# Reading a minibinder's interface with an ester cyclase

A helix-borne tyrosine stands out at the binding site of this ester cyclase from Actinomycetota, offering both a ring to pack against and a hydroxyl for hydrogen bonding. Around it lie nonpolar side chains and several aspartates. The binder, 68 residues long, meets this surface with two helices. All structures and binding effects here are computed, and only experiments could confirm them.

Target sequence: MADALALHRKMFEVVIARDYDGLRALLHPDYVYMTSDGVEQKGADAAVAVPETYFAAFPDMAFEFPHEHAVSDSVSIIEFNASGTHTGPLGDIPATGKRASVHICNVIEVRDGLIYREREYFDTMPMLQQLGIA

Starting binder: KKKKKKKIEQLEKNLKAFERRLRKNAKKVKKAKENGDDKDFSKLKYNLFFLFRAYRDLKRFLKKMEKE

A model of the two together, with the target as the first chain:
Amino acid sequence: MADALALHRKMFEVVIARDYDGLRALLHPDYVYMTSDGVEQKGADAAVAVPETYFAAFPDMAFEFPHEHAVSDSVSIIEFNASGTHTGPLGDIPATGKRASVHICNVIEVRDGLIYREREYFDTMPMLQQLGIA
Amino acid sequence: KKKKKKKIEQLEKNLKAFERRLRKNAKKVKKAKENGDDKDFSKLKYNLFFLFRAYRDLKRFLKKMEKE
Repeated sequence: MADALALHRKMFEVVIARDYDGLRALLHPDYVYMTSDGVEQKGADAAVAVPETYFAAFPDMAFEFPHEHAVSDSVSIIEFNASGTHTGPLGDIPATGKRASVHICNVIEVRDGLIYREREYFDTMPMLQQLGIA
Repeated sequence: KKKKKKKIEQLEKNLKAFERRLRKNAKKVKKAKENGDDKDFSKLKYNLFFLFRAYRDLKRFLKKMEKE
């Protein structure tokens, strides 16, 4: 039985490697990704969609992990920094060519040794300002 | 004063561009759902969430700048 922080670290490892089959293997069948605004996206396709969106926009994206919190065997929080150059489309937003660095809080809940829930929080305005949109 | 006015005008242009993107992407999400394309639906839905959040934050920022 892996603790939540260990599973959380493995999630980022497979994401950084673009190993989406590895990511899907970590997810509970009833996995839900919840945005900070309370919008739920069910299933492994939702989990993959998030990193795919940002890697498309920031192909050189790099990660730093300044704070990791083993809240319990079933709850983990990782605060991380993601940075890169906006050289690809961010959804429908054309590339700006500018660098951005964002501070992000990621929360997971574990059930049956698998990631059962994931929530992610960050402030959009610093990103928009760094990209010259705001 | 002159710099602030130009910044507000640029923000208004950006906000309008986001409104167009929101409408276009909302249609794409609806179409992906109707077609049963679960992978495309998830990607488009997340992109729509990001666009909506960016639009909301820009709108709030613009209102704050107009109030001085």

Each trial mutates the best binder so far, called the reference, and is compared with it.

## The rim around target Asp92 and Ala134

Trial 1 changes asparagine 25 to tyrosine, aspartate 38 to lysine, leucine 58 to methionine and phenylalanine 61 to tyrosine. In order, the originals hydrogen-bond to target Asp92, graze Asp45, and rest on Ala134 and Met125. The set is expected to hurt. Binder Met58 reaches more nonpolar surface, but position 25 loses its hydrogen bond and binder Phe50 leaves target Ile93, which may outweigh the gain.

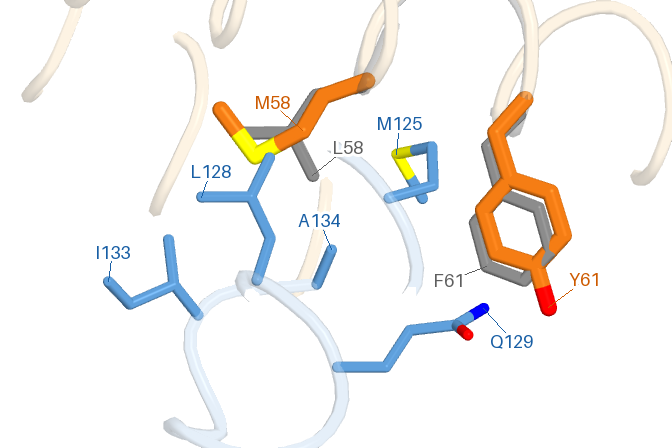
Leucine 58 to methionine and phenylalanine 61 to tyrosine, with old side chains gray, new ones orange, and target residues including Met125 and Ala134 blue. Each close-up shows one of several predicted models, with close polar atoms joined by dashes; a bond that most other predictions lack is treated as absent in the text.

Trial 2 takes lysine 45 to arginine and leucine 58 to phenylalanine. The lysine touches target Gln41 and bonds to the Glu40 backbone, while the leucine lies against target Ala134. This pair is also expected to hurt. The new ring adds target Ile133, but binder Lys7 loses its bond to target Ala134, and binder Phe49 leaves target Thr35 and Asp37. The larger side chains may shift how the helices sit.

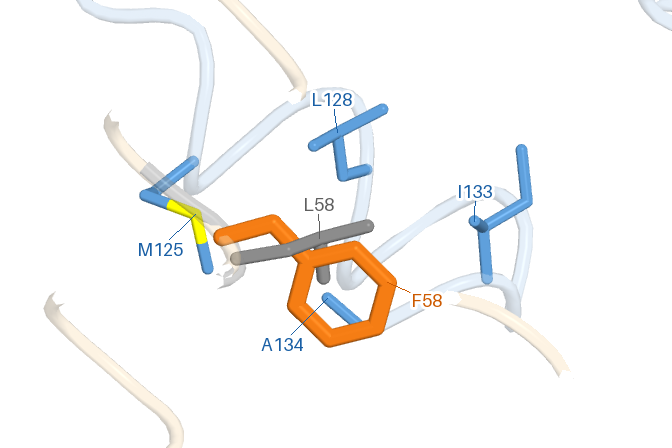
Leucine 58 to phenylalanine beside target Ile133 and Ala134.

In trial 3, arginine 56 to asparagine alters the salt-bridge partner of target Asp37, and aspartate 57 to phenylalanine alters a residue lying on target Met125, near the like-charged Asp123. Together they are expected to hurt badly. Binder Phe57 meets target Thr124 and Met125, but binder Asn56 finds no lasting partner. The lost salt bridge is a doubtful explanation by itself, and the ring may be a poor fit.

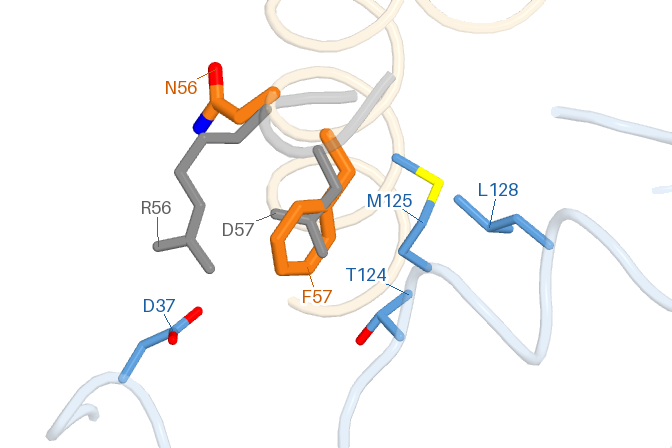
Arginine 56 to asparagine and aspartate 57 to phenylalanine near target Asp37, Thr124 and Met125.

## The center around target Tyr54, and its flanks

Trial 4 pairs asparagine 47 to serine with phenylalanine 50 to tyrosine. The asparagine hydrogen-bonds to target Thr53, and the phenylalanine nestles among target Leu90, Ile93 and Met127. The change is expected to hurt greatly. Binder Ser47 loses the bond, while binder Tyr50 exchanges target Ile93 for Tyr54 and Phe122. Serine may be too short, or the added hydroxyl may be costly to bury.

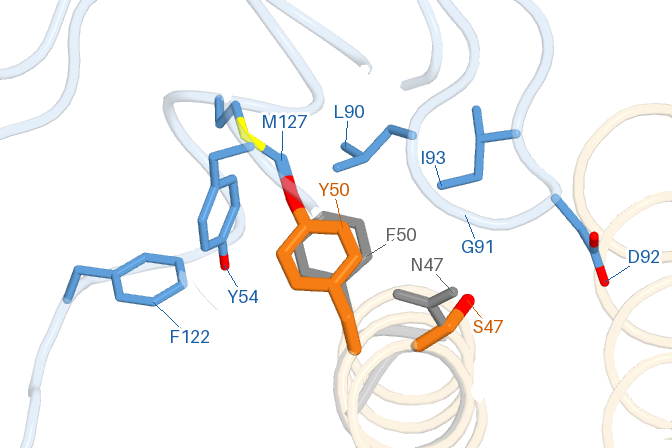
Asparagine 47 to serine and phenylalanine 50 to tyrosine among target Tyr54, Leu90, Gly91 and Met127.

Trial 5 combines asparagine 25 to threonine, tyrosine 46 to asparagine, phenylalanine 50 to methionine and phenylalanine 61 to leucine. The tyrosine spans target Tyr33, Gln41, Val50 and Thr53 and hydrogen-bonds to Tyr54; the others meet target Asp92, Leu90 and Met125. These mutations are expected to hurt severely. Binder Asn46 holds only a bond to target Thr53, and binder Met50 misses target Met127. Losing the central aromatic packing is a plausible cause.

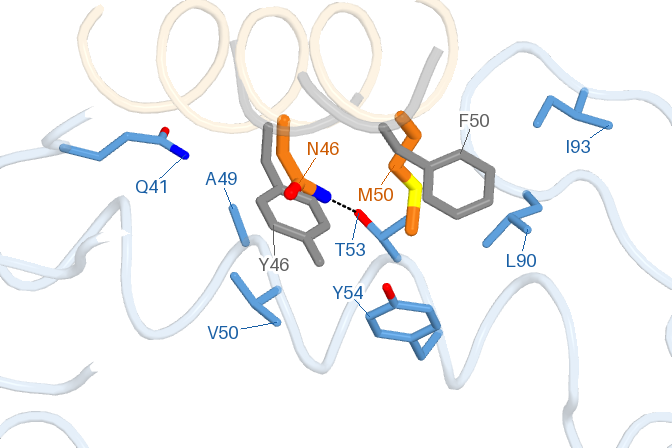
Tyrosine 46 to asparagine and phenylalanine 50 to methionine near target Thr53, Tyr54 and Leu90.

Trial 6 brings asparagine 14 to tyrosine, lysine 45 to asparagine, leucine 51 to lysine and aspartate 57 to histidine. The first two originals bond to the target backbone at Ile133 and Glu40, and the others touch target Ile93 and Met125. The combination is expected to hurt a great deal. No reliable binding arrangement emerges, though a charge placed against nonpolar Ile93 is one suspect.

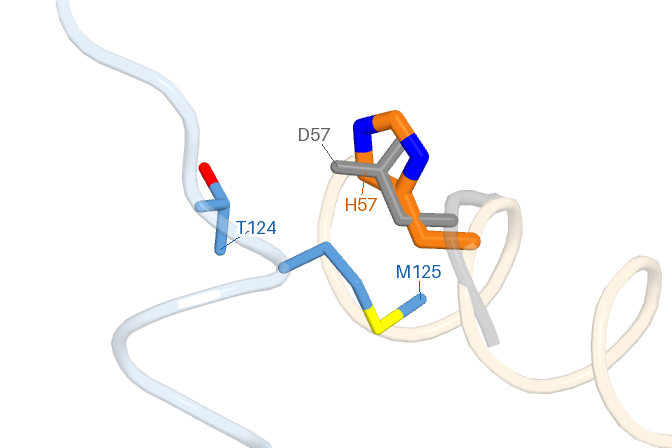
Aspartate 57 to histidine beside target Thr124 and Met125.

Trial 7 tests lysine 43 to tryptophan, lysine 45 to leucine, phenylalanine 50 to threonine and aspartate 57 to glutamine. Binder Lys43 only brushes target Ala49, Glu52 and Thr53, while the others meet target Gln41, Leu90 and Met125. This set is expected to hurt sharply, and the binder cannot be placed with confidence. Threonine may leave much of the ring's space empty.

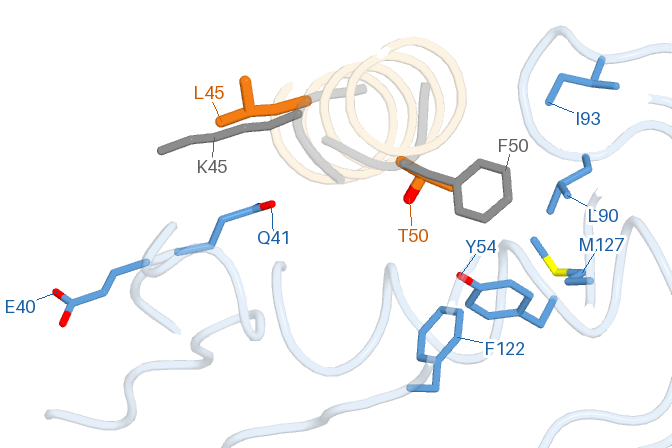
Phenylalanine 50 to threonine and lysine 45 to leucine with target Glu40, Gln41, Leu90 and Met127.

Trial 8 changes lysine 7 to isoleucine, serine 42 to glutamine, tyrosine 46 to isoleucine and phenylalanine 50 to asparagine. The originals contact target Ala134, Asp45, Tyr54 and Leu90, respectively. The mutations are expected to hurt heavily. The modelled complex is too uncertain to read, but removing both central rings could explain the result.

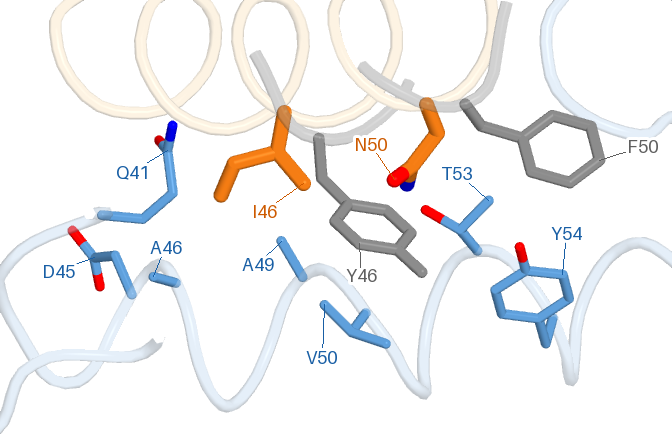
Tyrosine 46 to isoleucine and phenylalanine 50 to asparagine near target Val50, Thr53 and Tyr54.

Trial 9 makes arginine 21 to glutamate and asparagine 25 to aspartate, both at contacts with target Asp92. It adds lysine 39 to tyrosine near target Arg24, and lysine 43 to serine near target Glu52. The group is expected to hurt greatly. There is no dependable structure, but two new acids facing an aspartate would probably repel it.

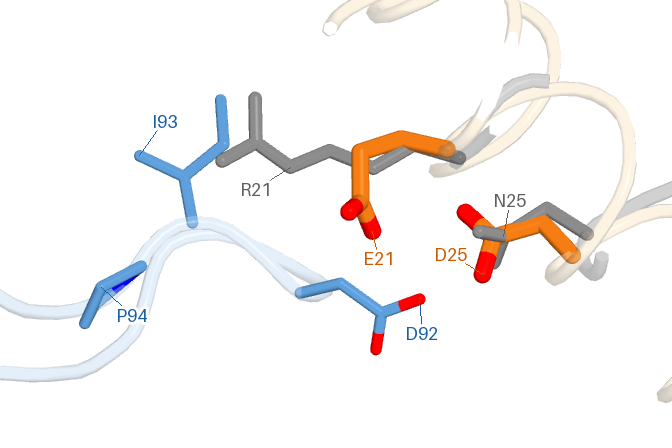
Arginine 21 to glutamate and asparagine 25 to aspartate by target Asp92, Ile93 and Pro94.

Trial 10 joins phenylalanine 49 to serine with arginine 56 to tyrosine. The ring covers target Thr35 and Asp37, and the arginine pairs with that same aspartate. Predicted binding is essentially unchanged. Binder Ser49 hydrogen-bonds to target Thr35, while binder Tyr56 makes no stable contact. The salt bridge therefore looks dispensable here, perhaps because the new bond compensates.

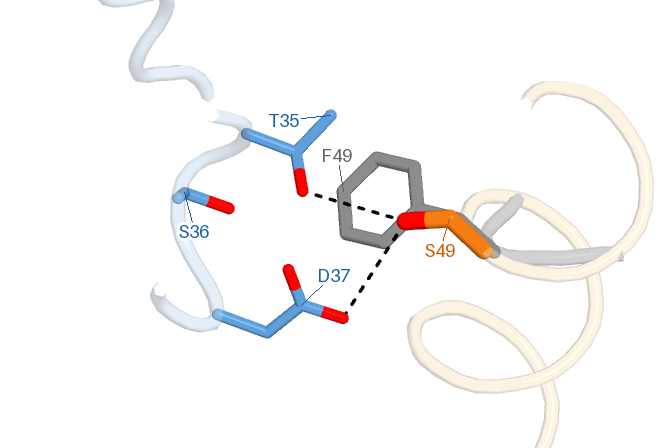
Phenylalanine 49 to serine beside target Thr35, Ser36 and Asp37.

Trial 11 takes leucine 11 to phenylalanine, at a contact with target Ala134, and phenylalanine 50 to glutamine, among target Leu90, Ile93 and Met127. The pair is expected to hurt badly, leaving the binder's placement unresolved. A polar amide probably suits that oily patch poorly.

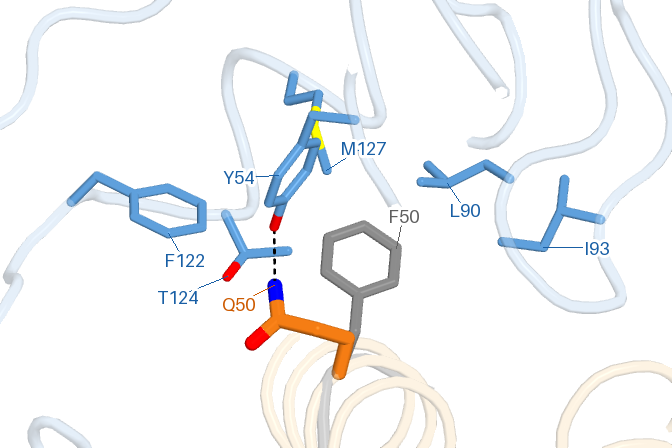
Phenylalanine 50 to glutamine among target Leu90, Ile93 and Met127.

## Polar contacts at target Thr53, Thr124 and Asp92

Still working from the starting binder, trial 12 changes asparagine 25 to threonine and asparagine 47 to glutamine. These asparagines hydrogen-bond to target Asp92 and Thr53, respectively. The pair is expected to help, and both mutations enter the reference. Binder Gln47 keeps the bond to target Thr53 and now packs against it too, plausibly through its extra methylene. Binder Thr25 only grazes target Asp92, whose backbone gains a bond from binder Arg21. Neither mutation can be credited alone.

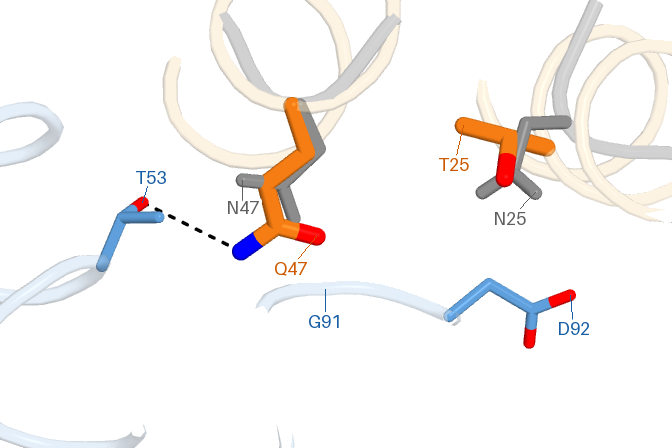
Asparagine 47 to glutamine and asparagine 25 to threonine with target Thr53, Gly91 and Asp92.

Trial 13 combines serine 42 to methionine, arginine 53 to glutamine, aspartate 57 to leucine and leucine 58 to methionine. The arginine bonds to target Ser36, Thr124 and the Phe122 backbone; the others touch target Asp45, Met125 and Ala134. This is expected to hurt severely. Without a trustworthy complex, crowding at position 42 and lost polar contacts remain guesses.

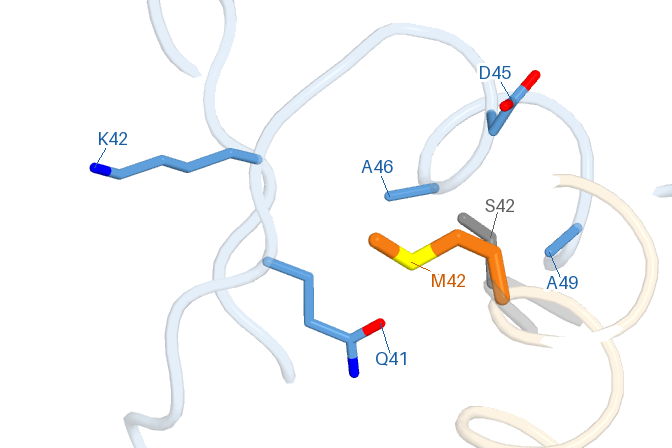
Serine 42 to methionine near target Gln41, Asp45 and Ala46.

Trial 14 tries arginine 21 to asparagine and lysine 39 to glutamate. The arginine lies along target Asp92 and Ile93, and the lysine sits near the like charge of target Arg24. The exchange is expected to hurt. Binder Glu39 forms a salt bridge with that arginine but also approaches target Asp45. Meanwhile binder positions 21 and 47 lose hydrogen bonds, so the costs may exceed the gain.

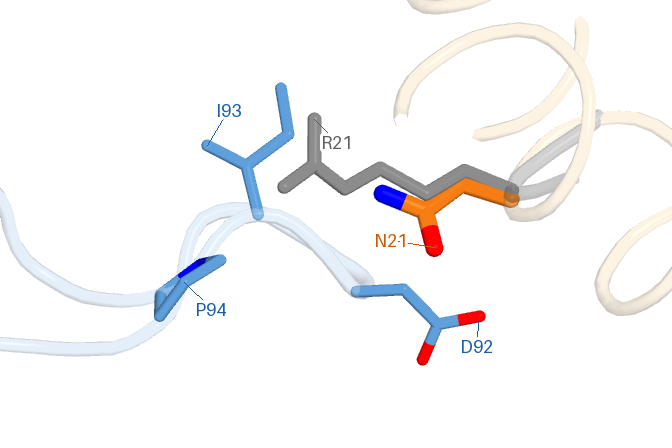
Arginine 21 to asparagine beside target Asp92 and Ile93.

## The face from target Thr35 to Ala49

Trial 15 introduces asparagine 14 to glutamine, serine 42 to alanine, lysine 43 to leucine and phenylalanine 49 to asparagine. In order, the originals bond to the backbone of target Ile133, touch Asp45, skim Ala49, and cover Thr35 and Asp37. The four are expected to help, and all join the reference. Binder Gln14 rests on target Ile133, the backbone of binder Ala42 bonds to target Gln41, and binder Leu43 settles against target Ala49. Binder Asn49 hydrogen-bonds to both target Thr35 and Asp37. Better matching of polar and nonpolar surfaces probably contributes, although no mutation is isolated.

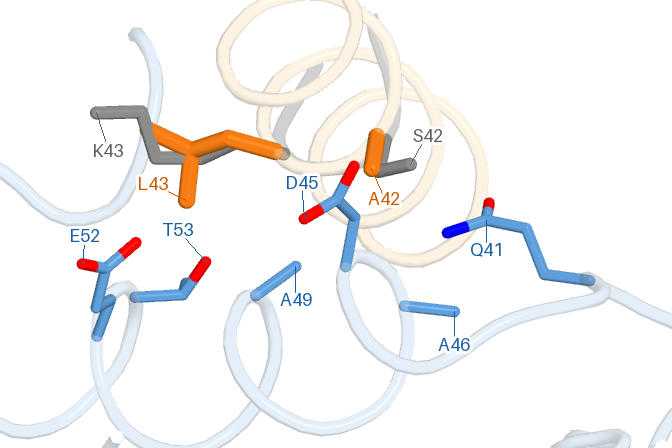
Serine 42 to alanine and lysine 43 to leucine with target Gln41, Asp45 and Ala49.

Trial 16 changes lysine 39 to arginine, near target Arg24, and phenylalanine 61 to leucine, on target Met125. The expected effect is neutral. Binder Arg39 hardly engages the target, and binder Leu61 keeps the methionine contact, suggesting that it does not require a ring.

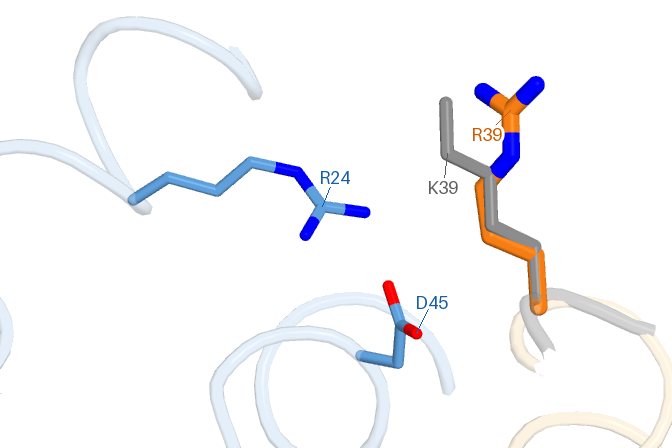
Lysine 39 to arginine near target Arg24 and Asp45.

Trial 17 tests tyrosine 46 to phenylalanine and aspartate 57 to alanine. In this reference, the originals hydrogen-bond to target Tyr54 and Thr124, respectively. Little difference is expected. Both bonds disappear, but binder Phe46 still lies against target Tyr33, Val50, Thr53 and Tyr54, and binder Leu58 gains nonpolar contacts. The ring at position 46 seems to matter more than its hydroxyl.

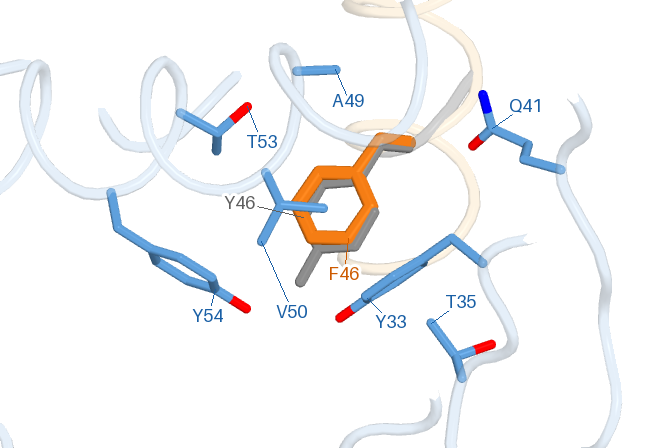
Tyrosine 46 to phenylalanine among target Tyr33, Val50 and Tyr54.

Trial 18 brings glutamine 10 to methionine, phenylalanine 18 to histidine, lysine 39 to arginine and arginine 53 to alanine. In order, the originals graze target Gly132 and Ile133, cover Ile93 and Ile133, approach Arg24, and lie on Thr35 and Asp37. The set is expected to hurt. Binder His18 and Ala53 scarcely reach their partners, and new salt bridges to target Glu52 and Asp37 apparently cannot replace the lost packing.

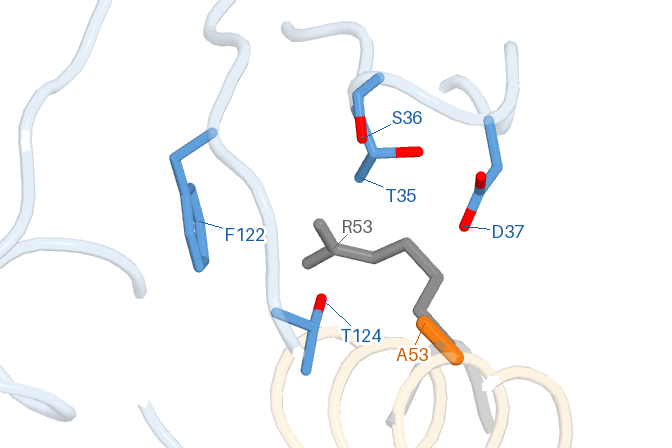
Arginine 53 to alanine near target Thr35, Asp37 and Thr124.

Trial 19 changes alanine 42 to threonine, lysine 45 to asparagine, tyrosine 46 to isoleucine and arginine 53 to asparagine. The first two originals contact target Gln41, the tyrosine reaches target Tyr54, and the arginine covers target Thr35 and Asp37. Together the mutations are expected to hurt. Binder Asn53 bonds to target Asp37, but binder Ile46 misses target Thr53 and Tyr54, probably because it lacks the ring's reach.

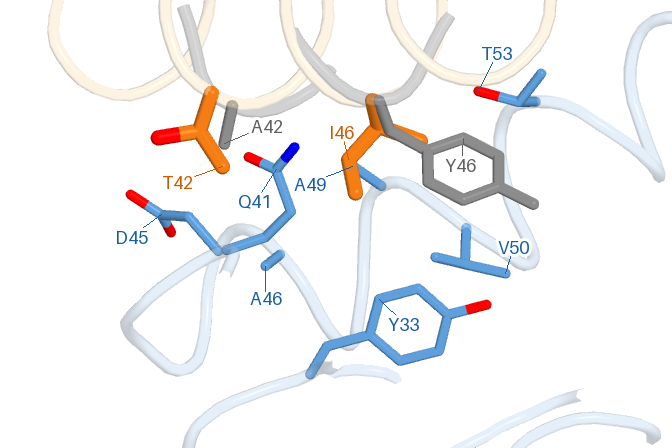
Tyrosine 46 to isoleucine and alanine 42 to threonine with target Tyr33, Gln41, Asp45 and Val50.

## The interface as a whole

The best design comes from trial 15 and is predicted to bind far better than the start, with a confidently modelled interface. It carries asparagine 25 to threonine and asparagine 47 to glutamine, followed by asparagine 14 to glutamine, serine 42 to alanine, lysine 43 to leucine and phenylalanine 49 to asparagine.

Final binder: KKKKKKKIEQLEKQLKAFERRLRKTAKKVKKAKENGDDKDFALLKYQLNFLFRAYRDLKRFLKKMEKE

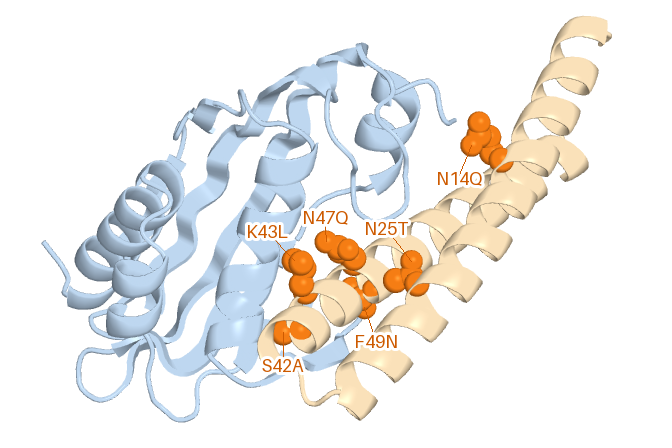
The final complex, with the target pale blue, the binder pale orange, and side chains that differ from the start as orange spheres.

The predictions favor an aromatic center on the binder: tyrosine or phenylalanine at 46 against target Tyr54, and phenylalanine at 50 against target Leu90 and Met127. Around it they favor glutamine at 47 for target Thr53, a small polar residue at 49 for target Thr35, alanine at 42 and leucine at 43. Binder Phe18, Arg21 and Arg53 appear worth keeping for their packing, while position 61 tolerates leucine.

They disfavor small or polar replacements for the central rings, acids facing target Asp92, and giving up packing for outlying salt bridges. Because every trial changes several residues, each of these preferences remains an inference.